# Recognition of a Nocardia ANTAR domain-containing protein by a minibinder

The target was an ANTAR domain-containing protein from Nocardia, possibly a single domain of it.

Target sequence: MMTSDETQHIARCVGGDRWVVSWLPGRTLSGQQAVTAMTIAATVSRTEPTEAEWSMLDNMALELGLTAREAVGMVTSEDRDIRQTPRPRRRTLE

Starting binder sequence: HNPNERIFRMEESFPVEVGGSTITFTFISEKRTADPKEAEEYFAEKKRYFRSAYEWLLRKLAAR

Folding the sequences together gives this model.
Amino acid sequence: MMTSDETQHIARCVGGDRWVVSWLPGRTLSGQQAVTAMTIAATVSRTEPTEAEWSMLDNMALELGLTAREAVGMVTSEDRDIRQTPRPRRRTLE
Amino acid sequence: HNPNERIFRMEESFPVEVGGSTITFTFISEKRTADPKEAEEYFAEKKRYFRSAYEWLLRKLAAR
Repeated sequence: MMTSDETQHIARCVGGDRWVVSWLPGRTLSGQQAVTAMTIAATVSRTEPTEAEWSMLDNMALELGLTAREAVGMVTSEDRDIRQTPRPRRRTLE
Repeated sequence: HNPNERIFRMEESFPVEVGGSTITFTFISEKRTADPKEAEEYFAEKKRYFRSAYEWLLRKLAAR
């Protein structure tokens, strides 16, 4: 398992060089992609990215097949989903 | 059955510089075993794997 204090997102090893990251559900990532995904999550959750961080996010997100804007949106959306477990609609949550 | 089985936990932190900021990763690995040497070997293997991916990330970030 890989964590960082800057984000609530985690990466879990699911076998060999296969990983899943909490903000990319349903995708199996390589170890290189997993460290990249966690770097993105930590950057986004800490503060708003600077211009230099946006450029770096674009480069990192490309490794995952995403734009920086797409990655930031997904990280932020999954943060809210993690936090929204109390009383949303029950038929799809969990 | 092994009543002497314990959960061994390894935790190691790796810094990554991203732009002007430093982000610290923490790798956490657990191994349930009765043999401390088995846990040490398991953690050494996991650490080598993480270091390889970490070093690749550093090279990627250092690229122009």

All structures and changes in binding described here were predicted by computer, and none was measured in the laboratory.

## Step 1. Y49E/W56A

The starting design, the first baseline, was altered by Y49E/W56A in its helix, where Y49 had rested on target D17 and W56 on target Q32 and E63. Its predicted grip loosened. The variant could not be placed reliably on the target. Losing aromatic surface probably hurt, although the two changes could not be judged separately.

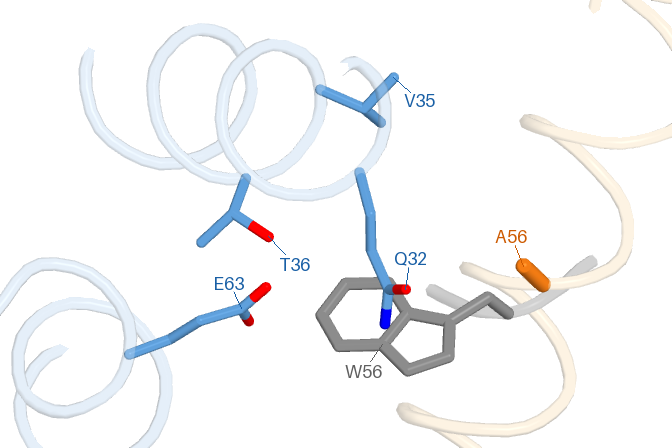
W56A is shown with the old side chain in gray, the new one in orange and target Q32, V35, T36 and E63 in blue. Dashes in these pictures mark polar contacts in a single prediction; some don't hold up in repeat predictions, and the text doesn't count them.

## Step 2. L57Y

L57Y replaced a leucine of the binder's helix that lay against target V35. The binder was now predicted to engage the target less readily. Its position was uncertain, but a bulkier ring with a polar tip may have fitted poorly against the valine.

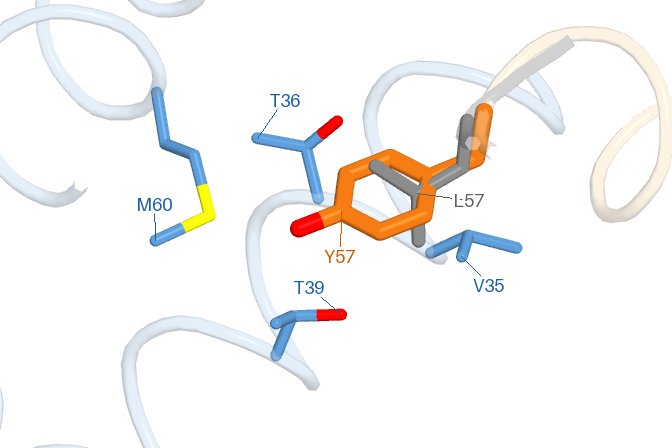
L57Y is shown with target V35, T36, T39 and M60.

## Step 3. K60N

K60N removed a helix lysine that touched target N59 and formed a salt bridge with target E63. Relative to the baseline, the computed interaction was weaker. No dependable structure emerged, but asparagine, being short and neutral, could not have preserved the charge pair.

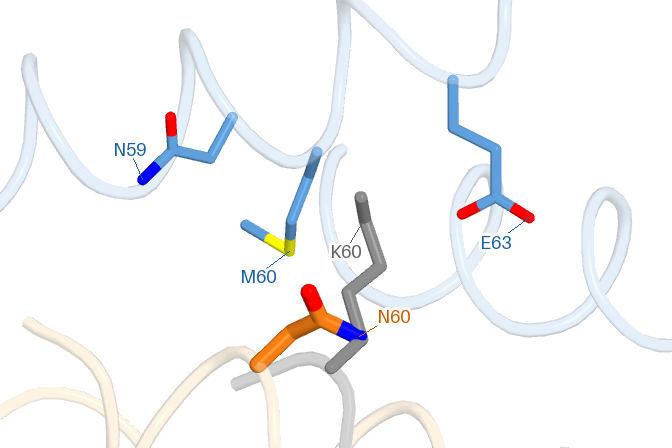
K60N appears beside target N59, M60 and E63.

## Step 4. G19D/F25W

G19D/F25W changed a loop glycine that grazed target M56 and a phenylalanine in the binder's second strand that nestled among target M2, S4, M38 and T39. Here the pair lowered predicted binding. The new contacts were unresolved. Tryptophan may have overfilled the site, aspartate may have been unwelcome beside methionine, or both.

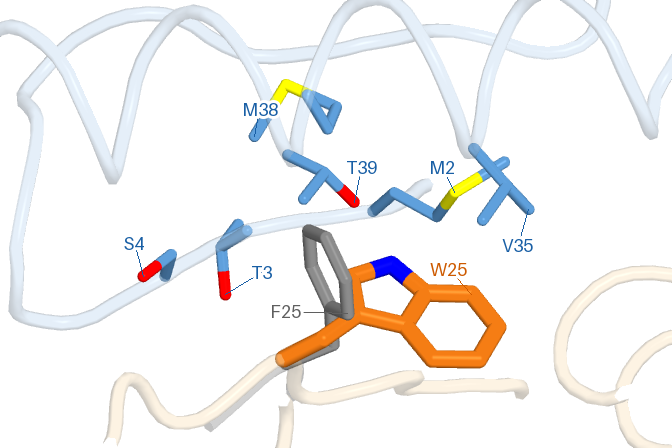
F25W is drawn among target M2, T3, S4, V35, M38 and T39.

## Step 5. L61R

L61R put arginine near the end of the binder's helix, where leucine had leaned on target M56. The prediction was a worse binder, with no settled position on the target. This baseline may have depended on the nonpolar contact between leucine and methionine.

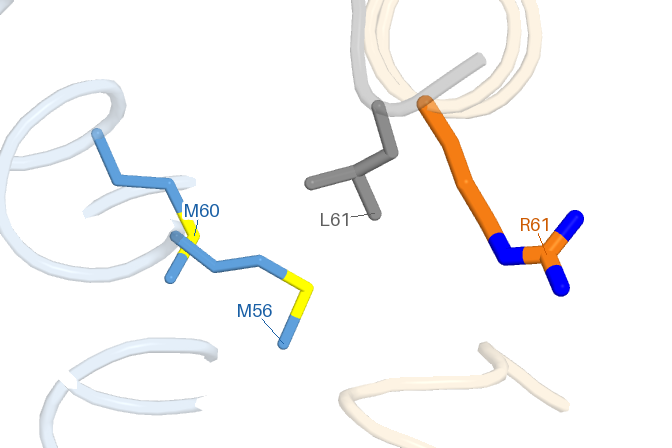
L61R is shown with target M56 and M60.

## Step 6. S21N

S21N replaced a serine in the binder's second strand that only skimmed target E53. The complex was expected to be about as stable as before, and the change was not kept. Asparagine lay against target R46, and binder F50 gained contact with target M2, but neither contact brought a clear benefit.

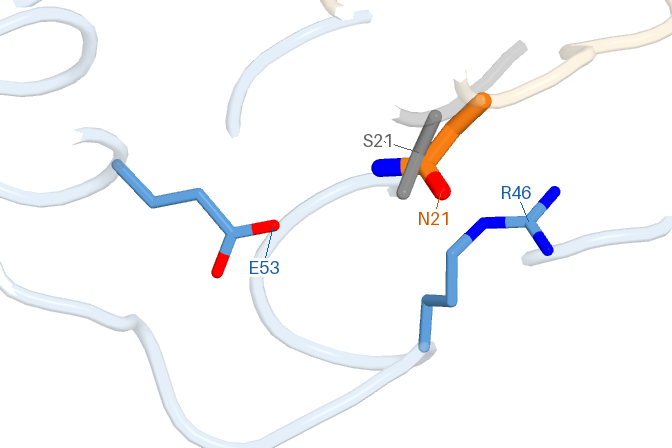
S21N appears with target R46 and E53.

## Step 7. L61E

The binder was altered by L61E, again at the helix leucine adjoining target M56. Its modelled hold slackened, and the bound arrangement was uncertain. Since both charges had fared poorly on this baseline, lost nonpolar packing seemed a likelier cause than the sign of the charge.

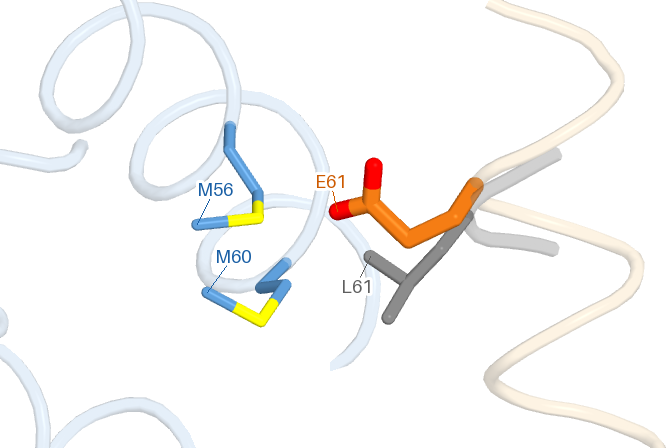
L61E is drawn beside target M56 and M60.

## Step 8. L57E

L57E introduced an acid where the helix leucine had met target V35. The binder was expected to associate less readily. No trustworthy geometry resulted, but together with L57Y this suggested a preference for a moderately sized, nonpolar side chain.

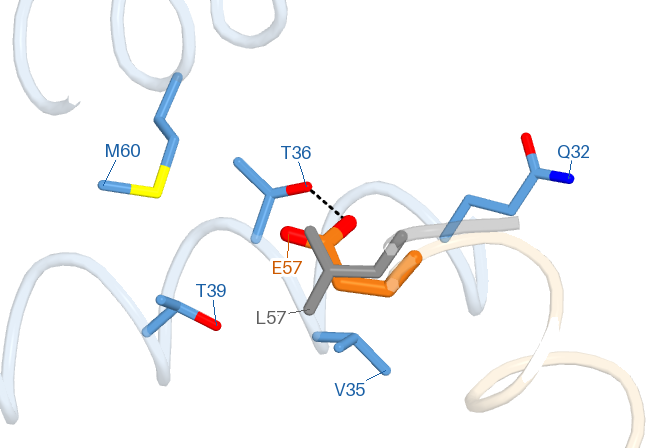
L57E is shown among target Q32, V35, T36, T39 and M60.

## Step 9. I23E

I23E exchanged an isoleucine in the binder's second strand that covered target A42. Compared with the baseline, the predicted interaction weakened. The glutamate could not be located with confidence. Shielding its charge from water against an alanine would probably have been costly.

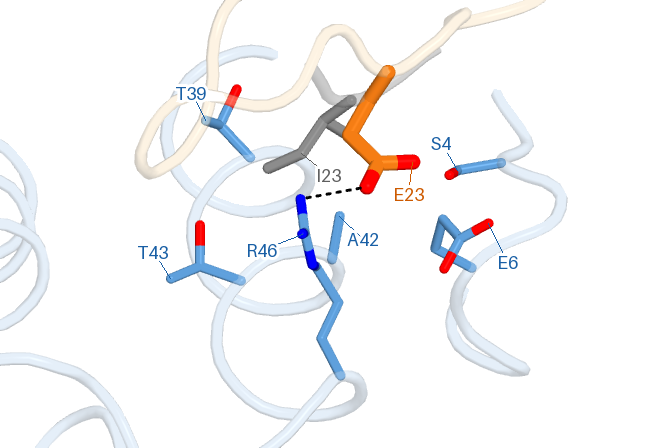
I23E appears with target S4, E6, T39, A42, T43 and R46.

## Step 10. Y49F/W56S

Y49F/W56S removed the hydroxyl from the helix tyrosine beside target D17 and replaced the tryptophan lying on target Q32 and E63. Here computed binding fell, leaving no clear docking arrangement. Keeping a ring at binder position 49 was not enough, though either change could have contributed to the loss.

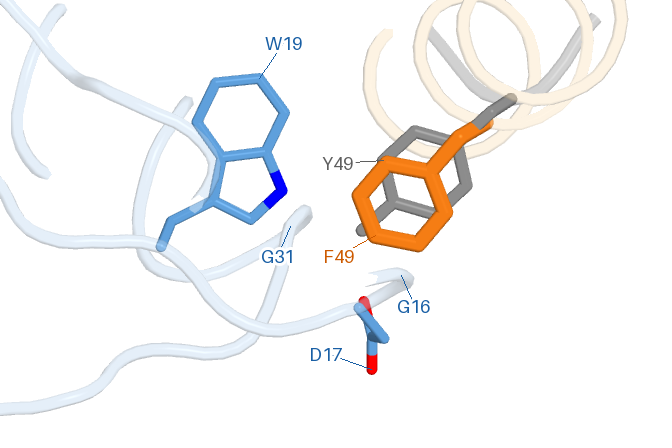
Y49F is drawn with target G16, D17, W19 and G31.

## Step 11. G19K

G19K placed lysine in the binder's loop, where glycine had made only glancing contact with target M56. The result was a poorer predicted binder. Its placement was unreliable, so the cause remained open, but a charged group may have been ill suited to the methionine's surroundings.

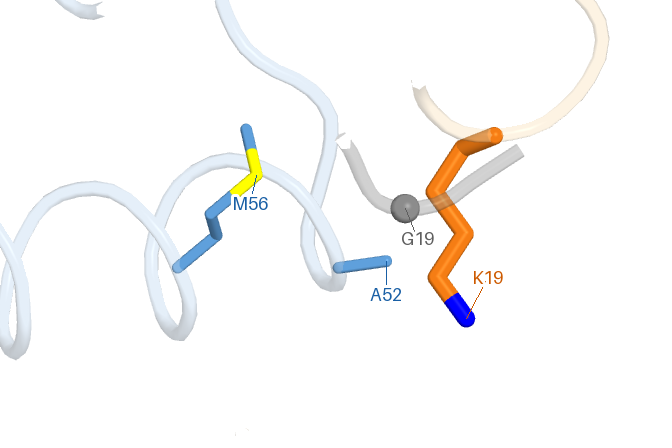
G19K is shown beside target A52 and M56.

## Step 12. G19L

G19L substituted leucine for the same loop glycine at the edge of target M56. With this change the complex was predicted to be far more stable, and the variant became the baseline. Leucine settled against target A52, E53 and M56, apparently covering helix surface that glycine had left bare. The contrast with lysine suggested that the added bulk needed to be nonpolar.

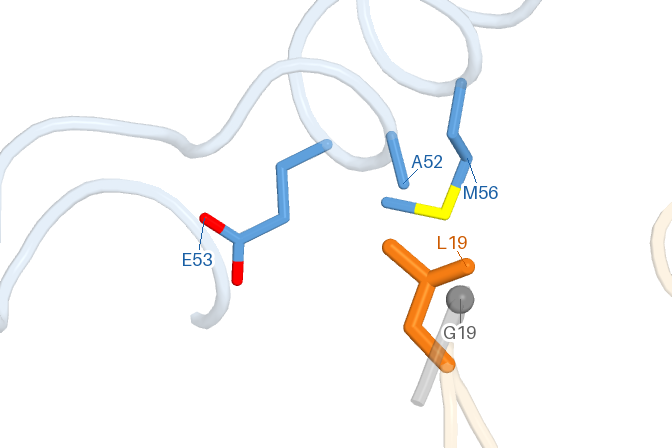
G19L is shown beside target A52, E53 and M56.

## Step 13. W56D

The binder, now carrying G19L, was altered by W56D at the helix tryptophan spanning target Q32, V35 and E63. Its predicted grip loosened greatly. Aspartate touched and hydrogen-bonded to Q32 but reached neither of the others. Elsewhere, binder L57 gained contact with target T39, while binder F25 parted from target M2. The hydrogen bond evidently could not replace the ring's broad packing, and target E63 may have repelled the acid.

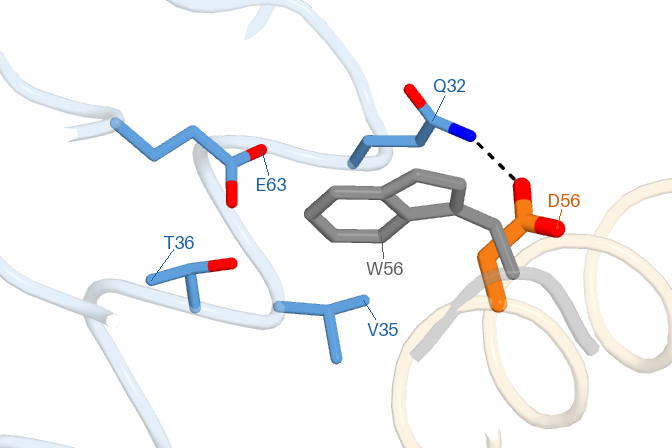
W56D appears with target Q32, V35, T36 and E63.

## Step 14. W56S

W56S, this time alone, removed the same ring from target Q32, V35 and E63. The binder was predicted to bind less readily. Like aspartate, serine retained only Q32, through packing and a hydrogen bond. The milder setback was consistent with losing the ring without adding a negative charge.

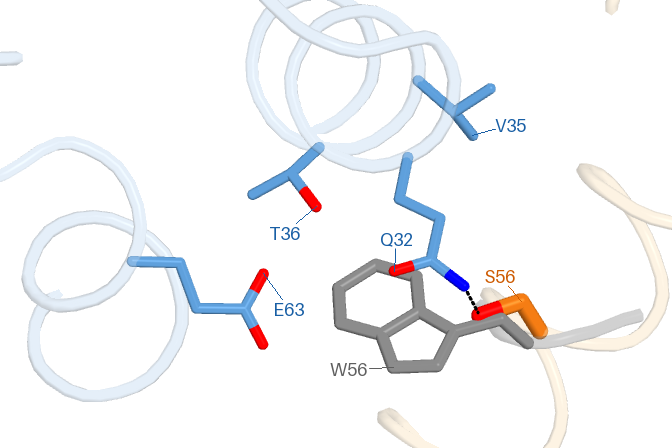
W56S is drawn with target Q32, V35, T36 and E63.

## Step 15. R64Q

R64Q changed the binder's last residue, an arginine beyond the helix that rested on target N59. Relative to the baseline, the modelled interaction was stronger, and the change was carried forward with G19L. Glutamine merely brushed target M56, so the contacts did not explain the gain.

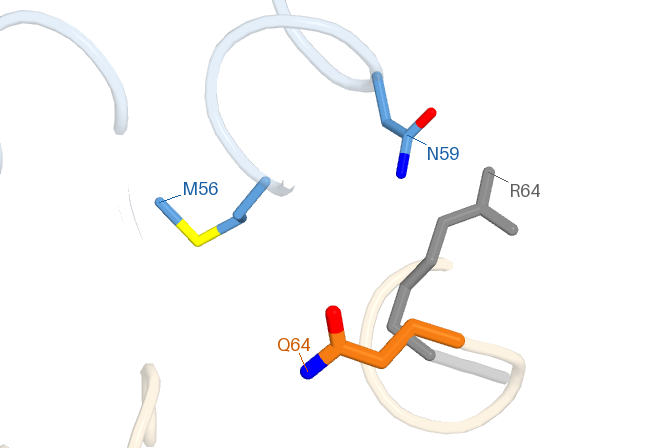
R64Q is shown near target M56 and N59.

## Step 16. F50L

F50L shrank a helix phenylalanine that, in this baseline, pressed against target M2. Here predicted binding dropped sharply. Leucine scarcely reached target M2 and V35. Binder A53 lost contact with target G31 and V35, and binder W56 also left V35, although binder Y49 gained a hydrogen bond to target D17 and binder Y54 met V35. The ring may therefore have helped to seat the whole helix.

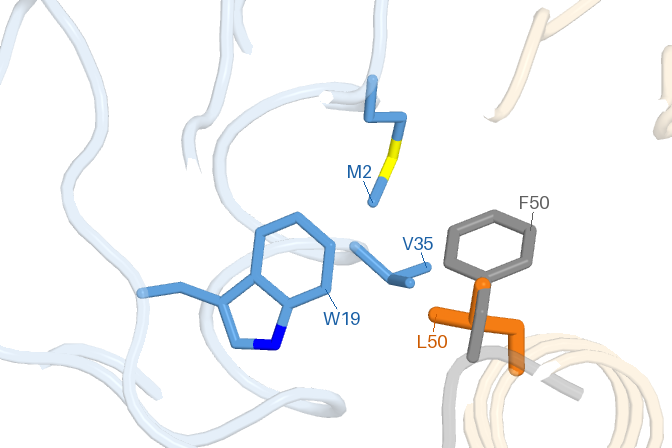
F50L appears among target M2, W19 and V35.

## Step 17. S21R/A53L

S21R/A53L enlarged two binder residues, a strand serine now in faint contact with target R46 and a helix alanine lying on target G31 and V35. The prediction was a better binder, and both changes joined the baseline.

Arginine formed a salt bridge with target E53 and a hydrogen bond to the backbone of target T43, despite approaching the like charge of target R46. Leucine kept alanine's partners and added target Q32. Binder I23 reached target E6, and binder T24 gained backbone hydrogen bonding with target D5, while binder F27 and F50 lost contact with target W19 and M2, respectively. The charge pair, the fuller packing and the longer strand pairing could each have helped, and neither change was tested alone.

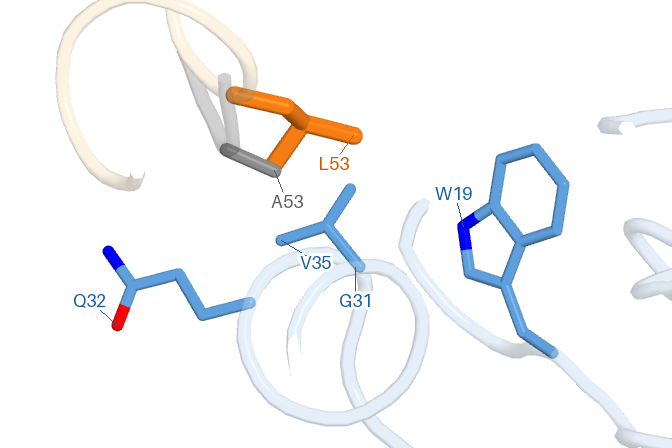
A53L is drawn with target W19, G31, Q32 and V35.

## Step 18. L61S/Q64H

L61S/Q64H modified the binder's C-terminal end, where L61 now lightly touched target M56 and M60 and Q64 lay on target N59. The resulting complex was expected to be far less stable. Serine made no lasting contact, and histidine rested on target M56. Binder F27 regained target W19, but binder T24 lost its backbone pairing with target D5. That loss, or the missing leucine surface, may have mattered, but the blame could not be divided between the changes.

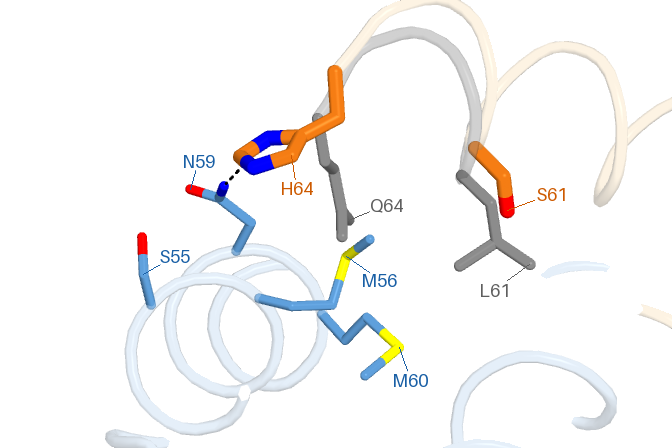
L61S/Q64H is shown with target S55, M56, N59 and M60.

## Step 19. L61R

The baseline was altered by L61R, at the helix leucine that skirted target M56 and M60. Its predicted grip stayed about as it was, and the change was not adopted. Arginine lay along both methionines and formed a salt bridge with target E63. Binder W56 lost contact with E63, while binder F27 met target W19, so gains and losses may have cancelled. The same change had hurt in step 5, suggesting that an interface better supported elsewhere could accommodate it.

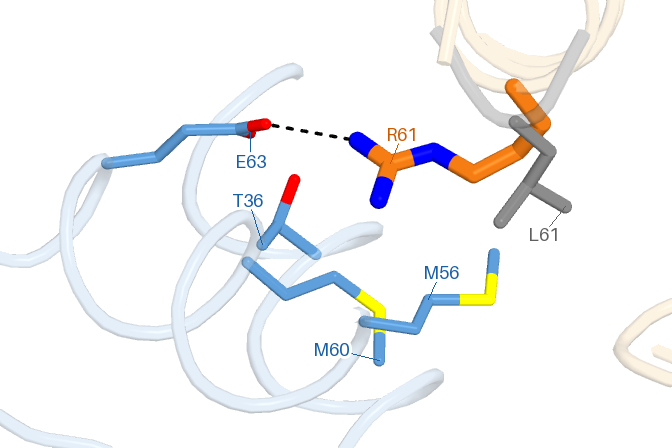
L61R appears with target T36, M56, M60 and E63.

## What the target favored

The best design combined G19L/S21R/A53L/R64Q. It was predicted to bind far better than the starting design, and its interface was modelled with confidence.

Final binder sequence: HNPNERIFRMEESFPVEVLGRTITFTFISEKRTADPKEAEEYFAEKKRYFRSLYEWLLRKLAAQ

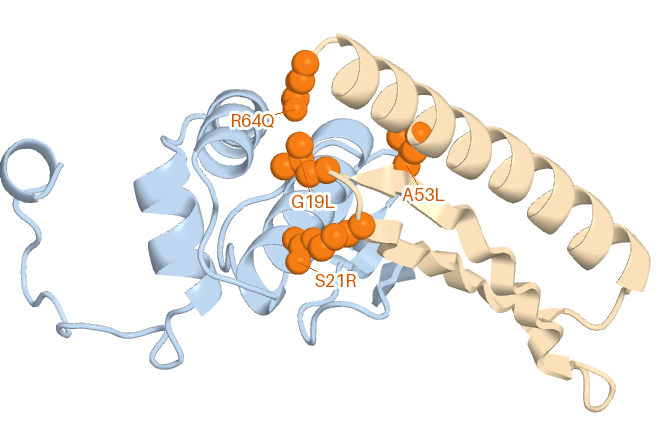
The whole final complex is shown with the target in pale blue, the binder in pale orange and the side chains that differ from the start as orange spheres.

The predictions favored a binder that paired a strand with the target's N-terminal segment, joining the backbones of binder T24, T26 and I28 to target D5, T3 and M1. Nonpolar side chains accompanied this pairing, with binder I23 on target A42 and binder F25 among target M2, M38 and T39. The clearest single gain came from leucine at binder position 19, against target A52, E53 and M56.

Along the binder's helix, the predictions favored aromatic rings at 50 and 56, leucine at 57 against target V35, and lysine at 60 opposite target E63. Binder Y49 hydrogen-bonded to target D17 and W19, but was never changed alone. Leucine at binder position 53 and arginine at strand position 21 were favored as a pair, and glutamine was preferred to arginine at 64 for no evident structural reason.

The predictions argued against a charge at binder position 19, acids at 23, 57 or 61, tyrosine at 57, and smaller replacements for F50, W56 or K60. Leucine was the safest choice at 61, where arginine was tolerated only after the rest of the modelled interface had improved.